Reshaping a minibinder against a DUF2087 protein

A tyrosine, the only aromatic residue in its binding site, sits beside a stretch of leucines, valines and alanines on our target, a DUF2087 domain-containing protein from Micromonospora. Charged residues border this largely helical surface.

Target sequence: MSPDVILRSIADPRRLRALAAVVLGARSIADITRATGLSPREAAAAVRRLQQAGLVESDGAGLRPAYEKLRAVAADDGAVATESDVPQPLRPFVRDGRLVSMPAQQSKRRALLEHLTEVSFDADAVYSEPEVDDRLRRWCEGSSVDHVSVRRYLVEAEFLVRAGGVYARDRARLPAATAAEQHVTAMGLR

Starting binder, 66 residues: DDDDDDDDDDDAAAVSLADIDESLDFMPDLIEEVEENGIGSPESREMLRSIYRLLLRLRRRAASSQ

The binder's second and third helices cover this surface, reaching the target's Tyr67. All structures and binding outcomes here are computational estimates, and none has been measured. Substitutions are always in the binder, and each candidate is built on and compared with the current lead, initially the starting design.

1. Problem: Ser50, in the binder's third helix, only brushes target Ala74. What does S50I do to complex formation? Solution: It is predicted to be favoured. Ile50 lies lightly against target Leu70, Arg71 and Ala74, the pose shifts, and binder Glu46 gains a salt bridge to Arg71. A larger nonpolar side chain probably suits this partly greasy edge. S50I becomes the current lead.

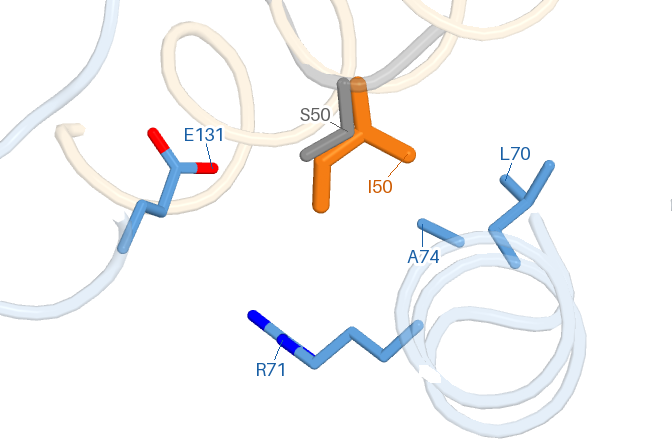
S50I near target Leu70, Arg71 and Ala74, with the old side chain gray, the new one orange and target residues blue. The close-ups each come from a single predicted structure, whose polar contacts are dashed; a bond that most other predictions lack is treated as absent in the text.

2. Problem: Binder Phe26 rests on target Leu16 and Arg17, Val34 on Leu24, and Arg53 grazes Ala74; Glu36 has no steady partner. What follows from F26W + V34N + E36I + R53Y? Solution: Decline, the prediction says. Trp26 keeps both partners and Tyr53 hydrogen-bonds to target Asp77, but Asn34 nearly leaves Leu24, and binder Ser23 loses its backbone hydrogen bond. Those losses may outweigh the gain.

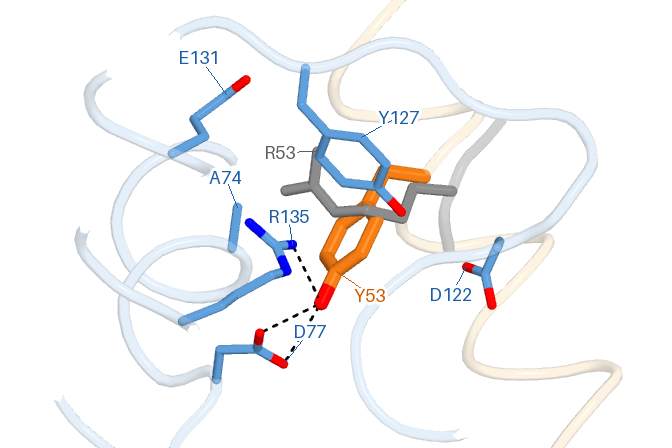
R53Y with target Ala74 and Asp77 among the nearby residues.

3. Problem: Binder Ile51 sits on target Leu19 and Phe26 on Leu16 and Arg17, while Asp10 and Tyr52 lack lasting contacts. Would you expect D10Y + F26S + I51V + Y52V to help engagement? Solution: No, it should hinder it severely. No reliable pose emerges, so new contacts cannot be read. Shrinking two hydrophobic interface residues together is a plausible cause.

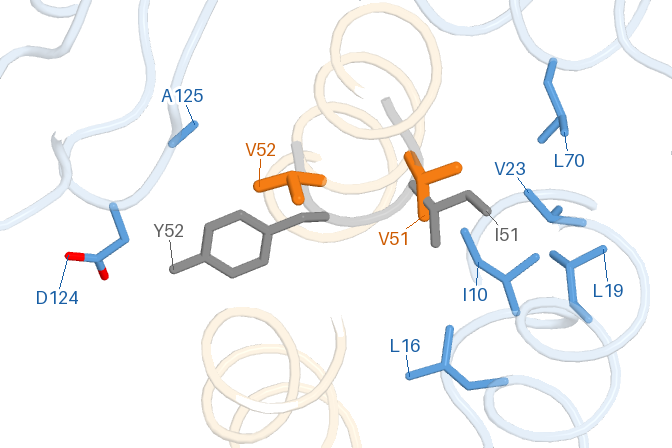
I51V and Y52V, laid onto the earlier pose, near target Leu16, Leu19 and Val23.

4. Problem: Binder Ser44 touches target Val23 and hydrogen-bonds to its backbone; Asp29, Glu36 and Tyr52 make no steady contact. Is D29R + E36S + S44Q + Y52Q a gain, a loss or a wash? Solution: A predicted loss. Gln44 keeps both interactions, and the others still find no partner. The pose moves, but the contacts do not explain the result.

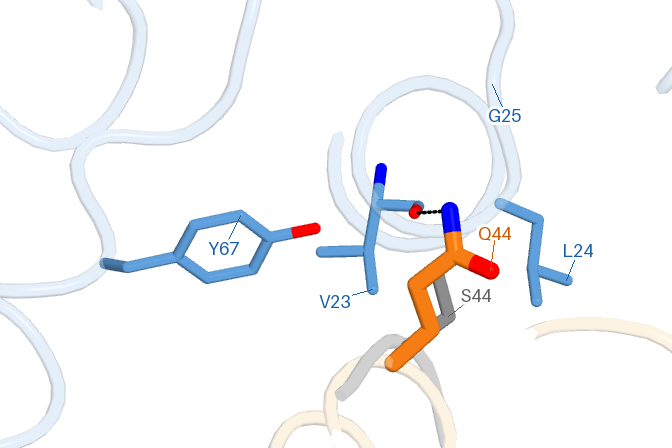
S44Q beside target Val23, Leu24, Gly25 and Tyr67.

5. Problem: Binder Leu58, late in the third helix, leans on target Leu7 and Arg8. Does L58M give tighter, looser or the same binding? Solution: Looser, as modelled. Met58 keeps Leu7 but trades Arg8 for Ala11 as the pose shifts. Branched leucine may fit here better than the longer, more flexible methionine.

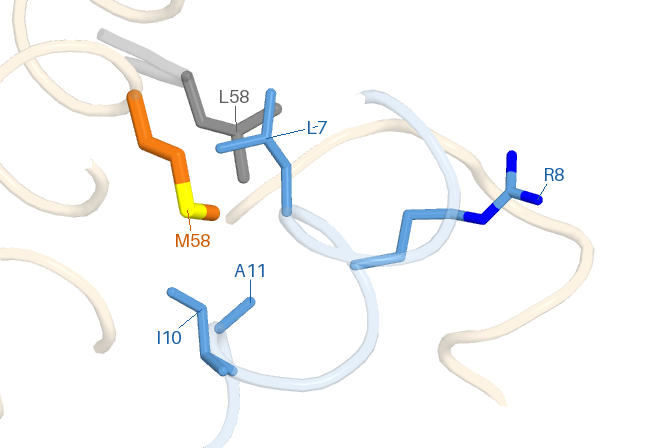
L58M against target Leu7, Arg8, Ile10 and Ala11.

6. Problem: Binder Asp11 pairs with target Arg49, Ile20 grazes Ala11, Ile51 rests on Leu19, and Leu56 has no regular partner. Is D11E + I20E + I51Y + L56Q a help, a hindrance or neither? Solution: A large predicted hindrance. Tyr51 reaches target Ile10, Leu19, Leu55 and Leu70, yet the salt bridge goes, and binder Val15 and Asp19 lose contacts. A bulky ring may push the binder out of position, though four changes share the blame.

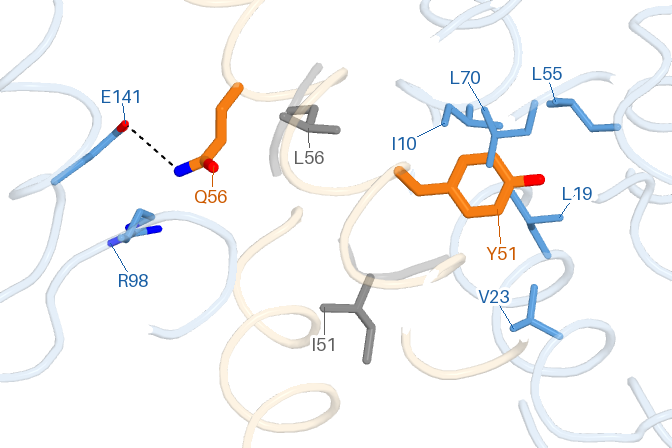
I51Y and L56Q, with target Ile10, Leu19, Leu55 and Leu70 among the residues drawn.

7. Problem: Ala13, in the binder's first helix, has no steady hold on the target. How does A13K affect complex formation? Solution: It is predicted to leave it essentially unaffected. Lys13 finds no partner either, so its charge probably matters little. The current lead stays.

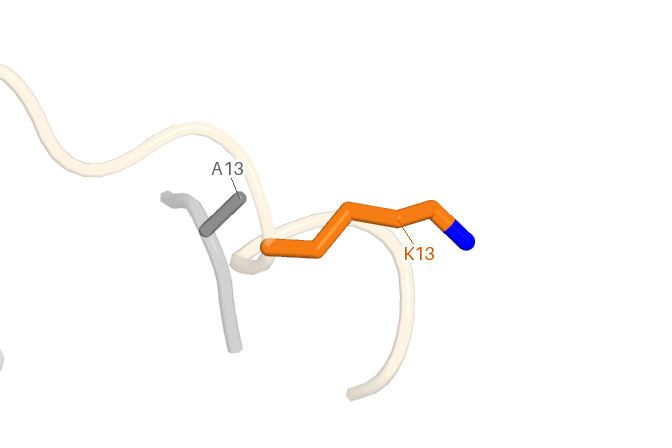
A13K, with no target residue close enough to be drawn.

8. Problem: Binder Asp19 lies on target Pro13, near the like-charged Asp12. Binder Asp11 pairs with target Arg49, while Ala13 and Asp29 lack partners. What verdict describes D11Q + A13E + D19I + D29H? Solution: Decline, by the computed estimate. Ile19 removes the repulsion but only skims target Ala11, Asp12 and Pro13, and Gln11 forms no salt bridge. Lost packing may offset the electrostatic relief.

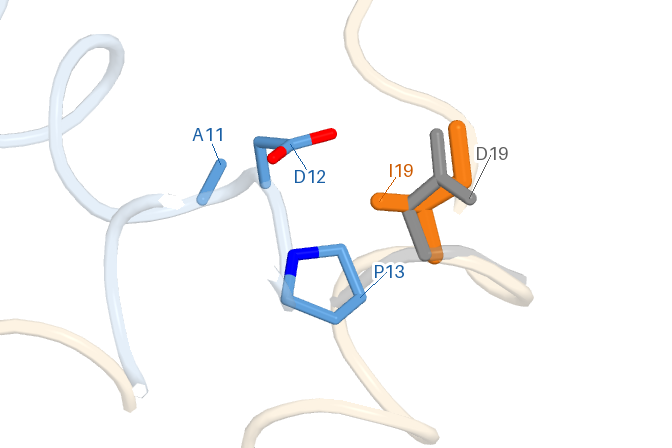
D19I near target Ala11, Asp12 and Pro13.

9. Problem: Glu46, in the binder's third helix, forms a salt bridge with target Arg71. Should E46L help the binder engage? Solution: No, it is expected to hinder engagement. Leu46 makes no steady contact. Losing the charge pair with nothing in return may be the cost, although the pose also shifts.

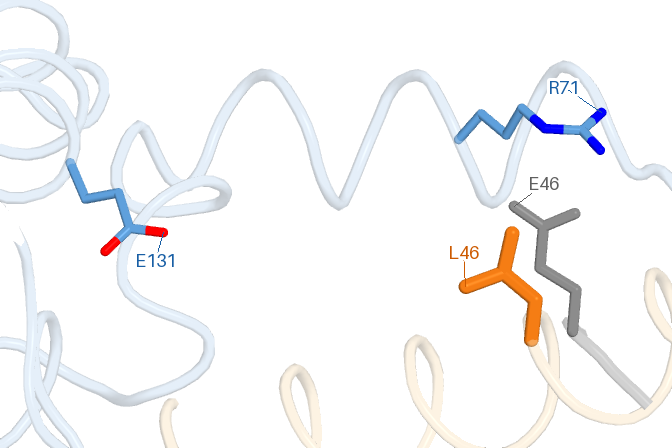
E46L with target Arg71 and Glu131.

10. Problem: Binder Glu43 meets target Tyr67 and Arg71, Ile51 meets Leu19, and Leu55 covers Ile10, Ala11 and Leu16; Asp10 has no steady partner. Gain, loss or wash for D10Y + E43R + I51F + L55F? Solution: A heavy predicted loss. Tyr10 and Phe51 add contacts and Phe55 keeps the old ones, but Arg43 cannot pair with Arg71, and binder Leu54 slips off target Val73. Crowding by the central rings and the charge reversal are both suspects.

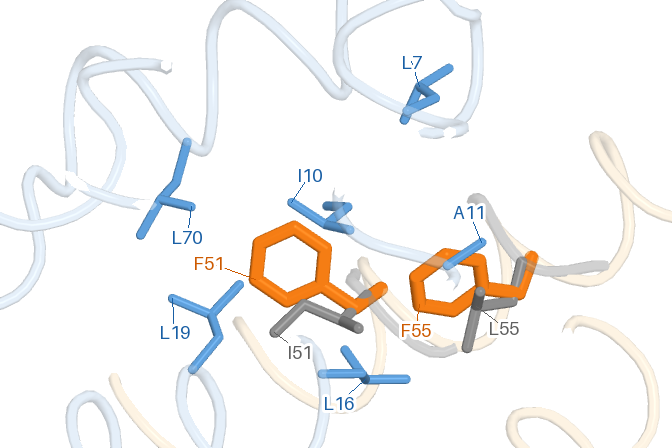
L55F and I51F among target Ile10, Ala11, Leu16, Leu19 and Leu70.

11. Problem: Binder Leu30 rests on target Leu24 and Asp11 pairs with Arg49; Glu36 and Leu56 make no lasting contact. Tighter, looser or the same with D11E + L30E + E36I + L56N? Solution: Much looser, in the prediction. Glu11 switches to target Arg15, while Glu30 remains against Leu24. Pressing a carboxylate onto a hydrophobic side chain is probably costly, though this candidate does not isolate it.

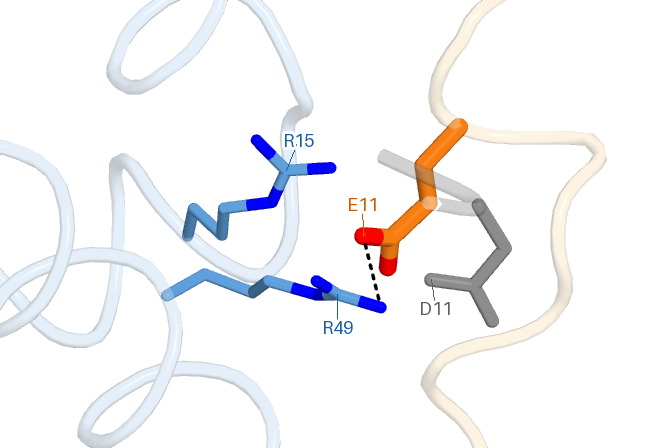
D11E with target Arg15 and Arg49.

12. Problem: Take binder Asp11 alone, with its salt bridge to target Arg49. Is D11A a help, a hindrance or neither? Solution: Neither, really, as computed. The bridge disappears at little apparent cost, perhaps because water competes for such peripheral charges. Its loss alone therefore seems unlikely to explain candidates 6, 8 and 11.

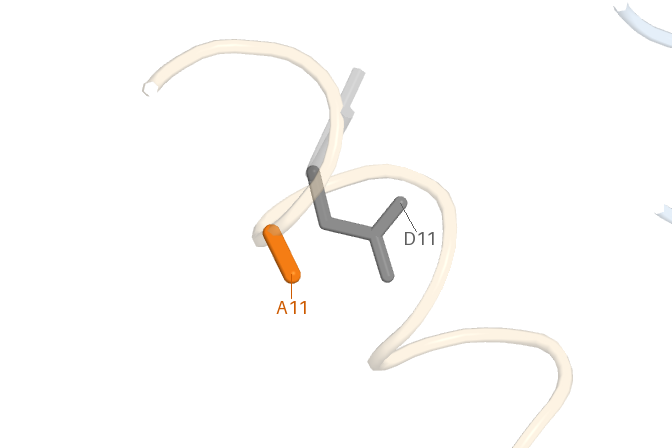
D11A, with no target residue near enough to appear.

13. Problem: Binder Ser23 and Ser44 hydrogen-bond to the backbones of target Ala11 and Val23, respectively; Asp29 and Leu56 lack partners. What does S23N + D29R + S44Q + L56R mean for complex formation? Solution: It is predicted to be favoured. Asn23 bonds to the backbone of target Ile10 and Ala11 and nestles against Pro13 and Leu16. Gln44 adds contact with target Leu24, Arg56 pairs with Asp122, and Arg29 stays free. Asparagine's longer amide seems well suited to this backbone, but no substitution earns sole credit, and D29R and S44Q also appeared in candidate 4. All four enter the current lead.

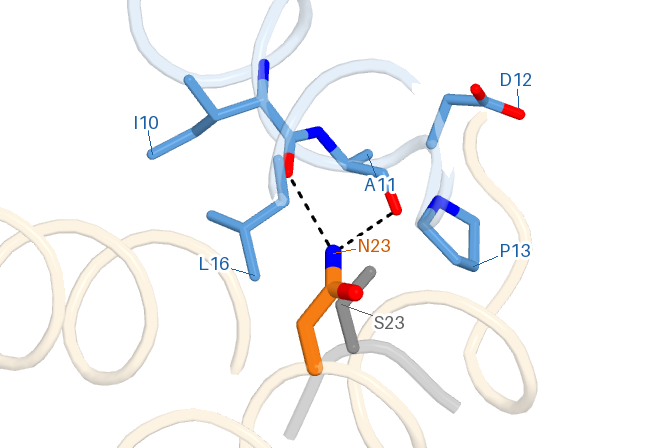
S23N beside target Ile10, Ala11, Pro13 and Leu16.

14. Problem: Binder Arg61 forms salt bridges with target Asp4 and Asp85 and touches Leu7. What change does R61Y bring? Solution: None, to judge by the prediction. Tyr61 lies against target Asp4 and hydrogen-bonds to it and Arg8, which may compensate for the lost bridges. Arginine is retained.

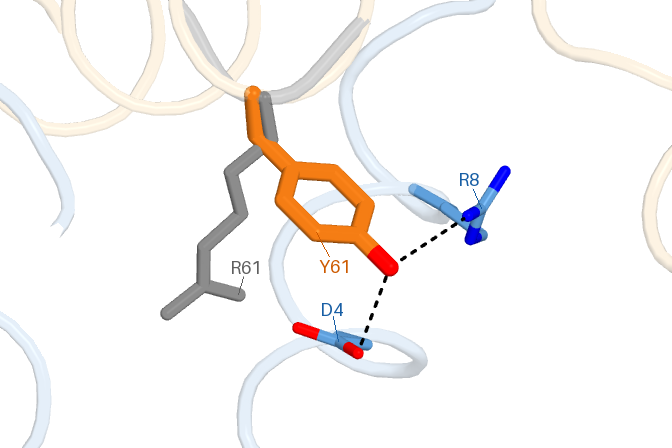
R61Y with target Asp4 and Arg8.

15. Problem: Binder Glu22 meets target Pro13 and Arg17. Met47 lies on target Val23, Tyr67, Leu70 and Arg71, and Leu48 on Ala20, Val23 and Leu24. Binder Arg57 touches target Leu7 and bonds to the backbone of Val73 and Asp76. Would E22F + M47F + L48I + R57F help engagement? Solution: No, it should hinder it. Ile48 keeps its partners, but Phe22 gives up a salt bridge, Phe57 the hydrogen bonds, and Phe47 the contact with Val23. The rings apparently fail to replace what they remove.

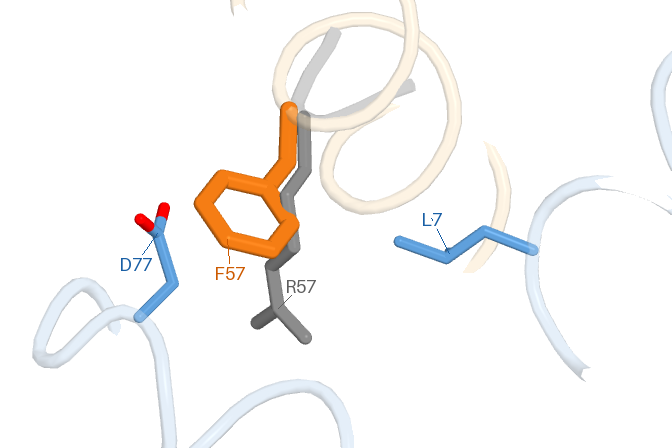
R57F next to target Leu7 and Asp77.

16. Problem: Binder Glu46 pairs with target Arg71 and Arg56 with Asp122; Arg57 holds the target's backbone, and Ala12 has no partner. Gain, loss or wash for A12G + E46K + R56Q + R57N? Solution: A predicted wash. Both salt bridges go, but Asn57 hydrogen-bonds to target Asp77, and binder Arg53 and Leu54 reach Ala79. These loop contacts may compensate, so even Glu46 seems replaceable in some settings. The current lead is unchanged.

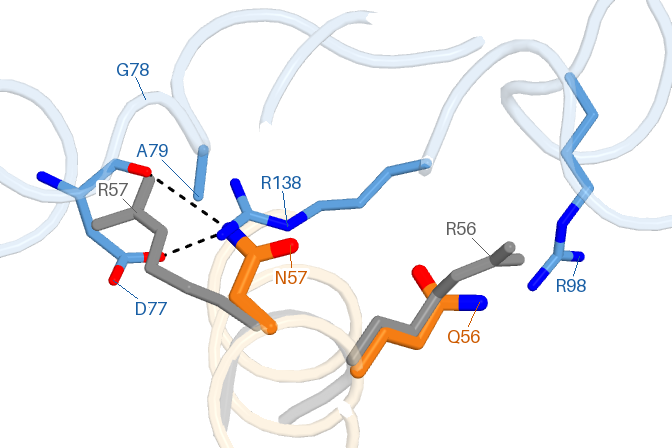
R57N and R56Q, with target Asp77, Gly78 and Ala79 among the residues shown.

17. Problem: Binder Met47 spans target Val23, Tyr67, Leu70 and Arg71. Is binding tighter, looser or the same with M47L? Solution: About the same, as modelled. Leu47 exchanges target Arg71 for Pro65 and keeps the rest. Although binder Asp11 and Glu43 lose salt bridges, similar hydrophobic coverage appears sufficient. Methionine stays.

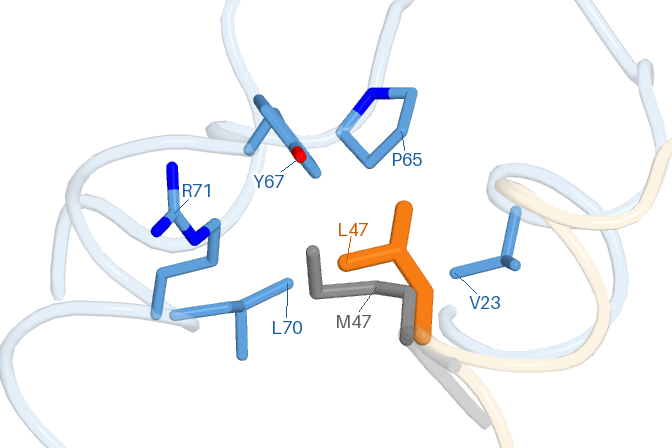
M47L among target Val23, Pro65, Tyr67, Leu70 and Arg71.

18. Problem: Binder Phe26 covers target Leu16 and Arg17, Met47 sits by Tyr67, and Arg53 pairs with Asp77; Asp1 has no steady contact. Help, hindrance or neither for D1R + F26D + M47L + R53D? Solution: A predicted hindrance. Asp26 scarcely reaches Arg17, Asp53 loses the salt bridge, and Leu47 sits as in candidate 17. Since M47L alone is tolerated, the missing ring and the reversed charge at 53 are likelier causes.

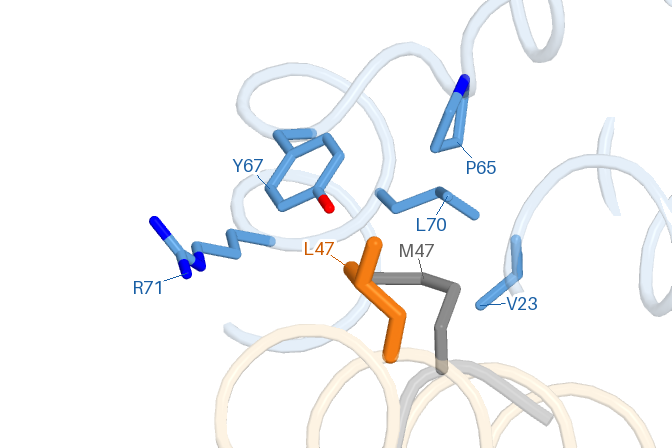
M47L in this combination, with target Val23, Pro65, Tyr67, Leu70 and Arg71.

The best design overall is candidate 13, carrying S23N + D29R + S44Q + S50I + L56R. Its interface is confidently modelled, and it is predicted to bind better than the start.

Final sequence: DDDDDDDDDDDAAAVSLADIDENLDFMPRLIEEVEENGIGSPEQREMLRIIYRLLRRLRRRAASSQ

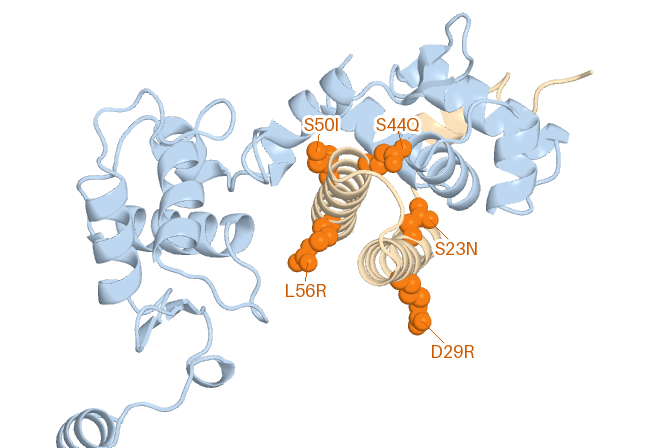
The final complex, with the target pale blue, the binder pale orange and side chains that differ from the start as orange spheres.

What does this target want? The predictions favour an aliphatic centre on the binder's third helix: methionine or leucine at 47, Leu48, Ile51, Leu54, Leu55 and Leu58, with Ile50 at its edge. On the second helix, they favour keeping Phe26 and Met27 over target Leu16, and Leu30 and Val34 over Leu24. Binder Asn23 and Gln44 supply hydrogen bonds to the target's backbone.

Around the rim, the favoured design places acids near target Arg17 and Arg71 and arginines near Asp4, Asp77 and Asp122. Several salt bridges seem negotiable, including those from binder positions 11 and 61, and position 13 accepts lysine.

The predictions argue against methionine at binder position 58 and leucine at 46. More tentatively, because the evidence comes from combined substitutions, they disfavour resizing Ile51, replacing Phe26, and putting polar side chains against target Leu24 at binder positions 30 and 34.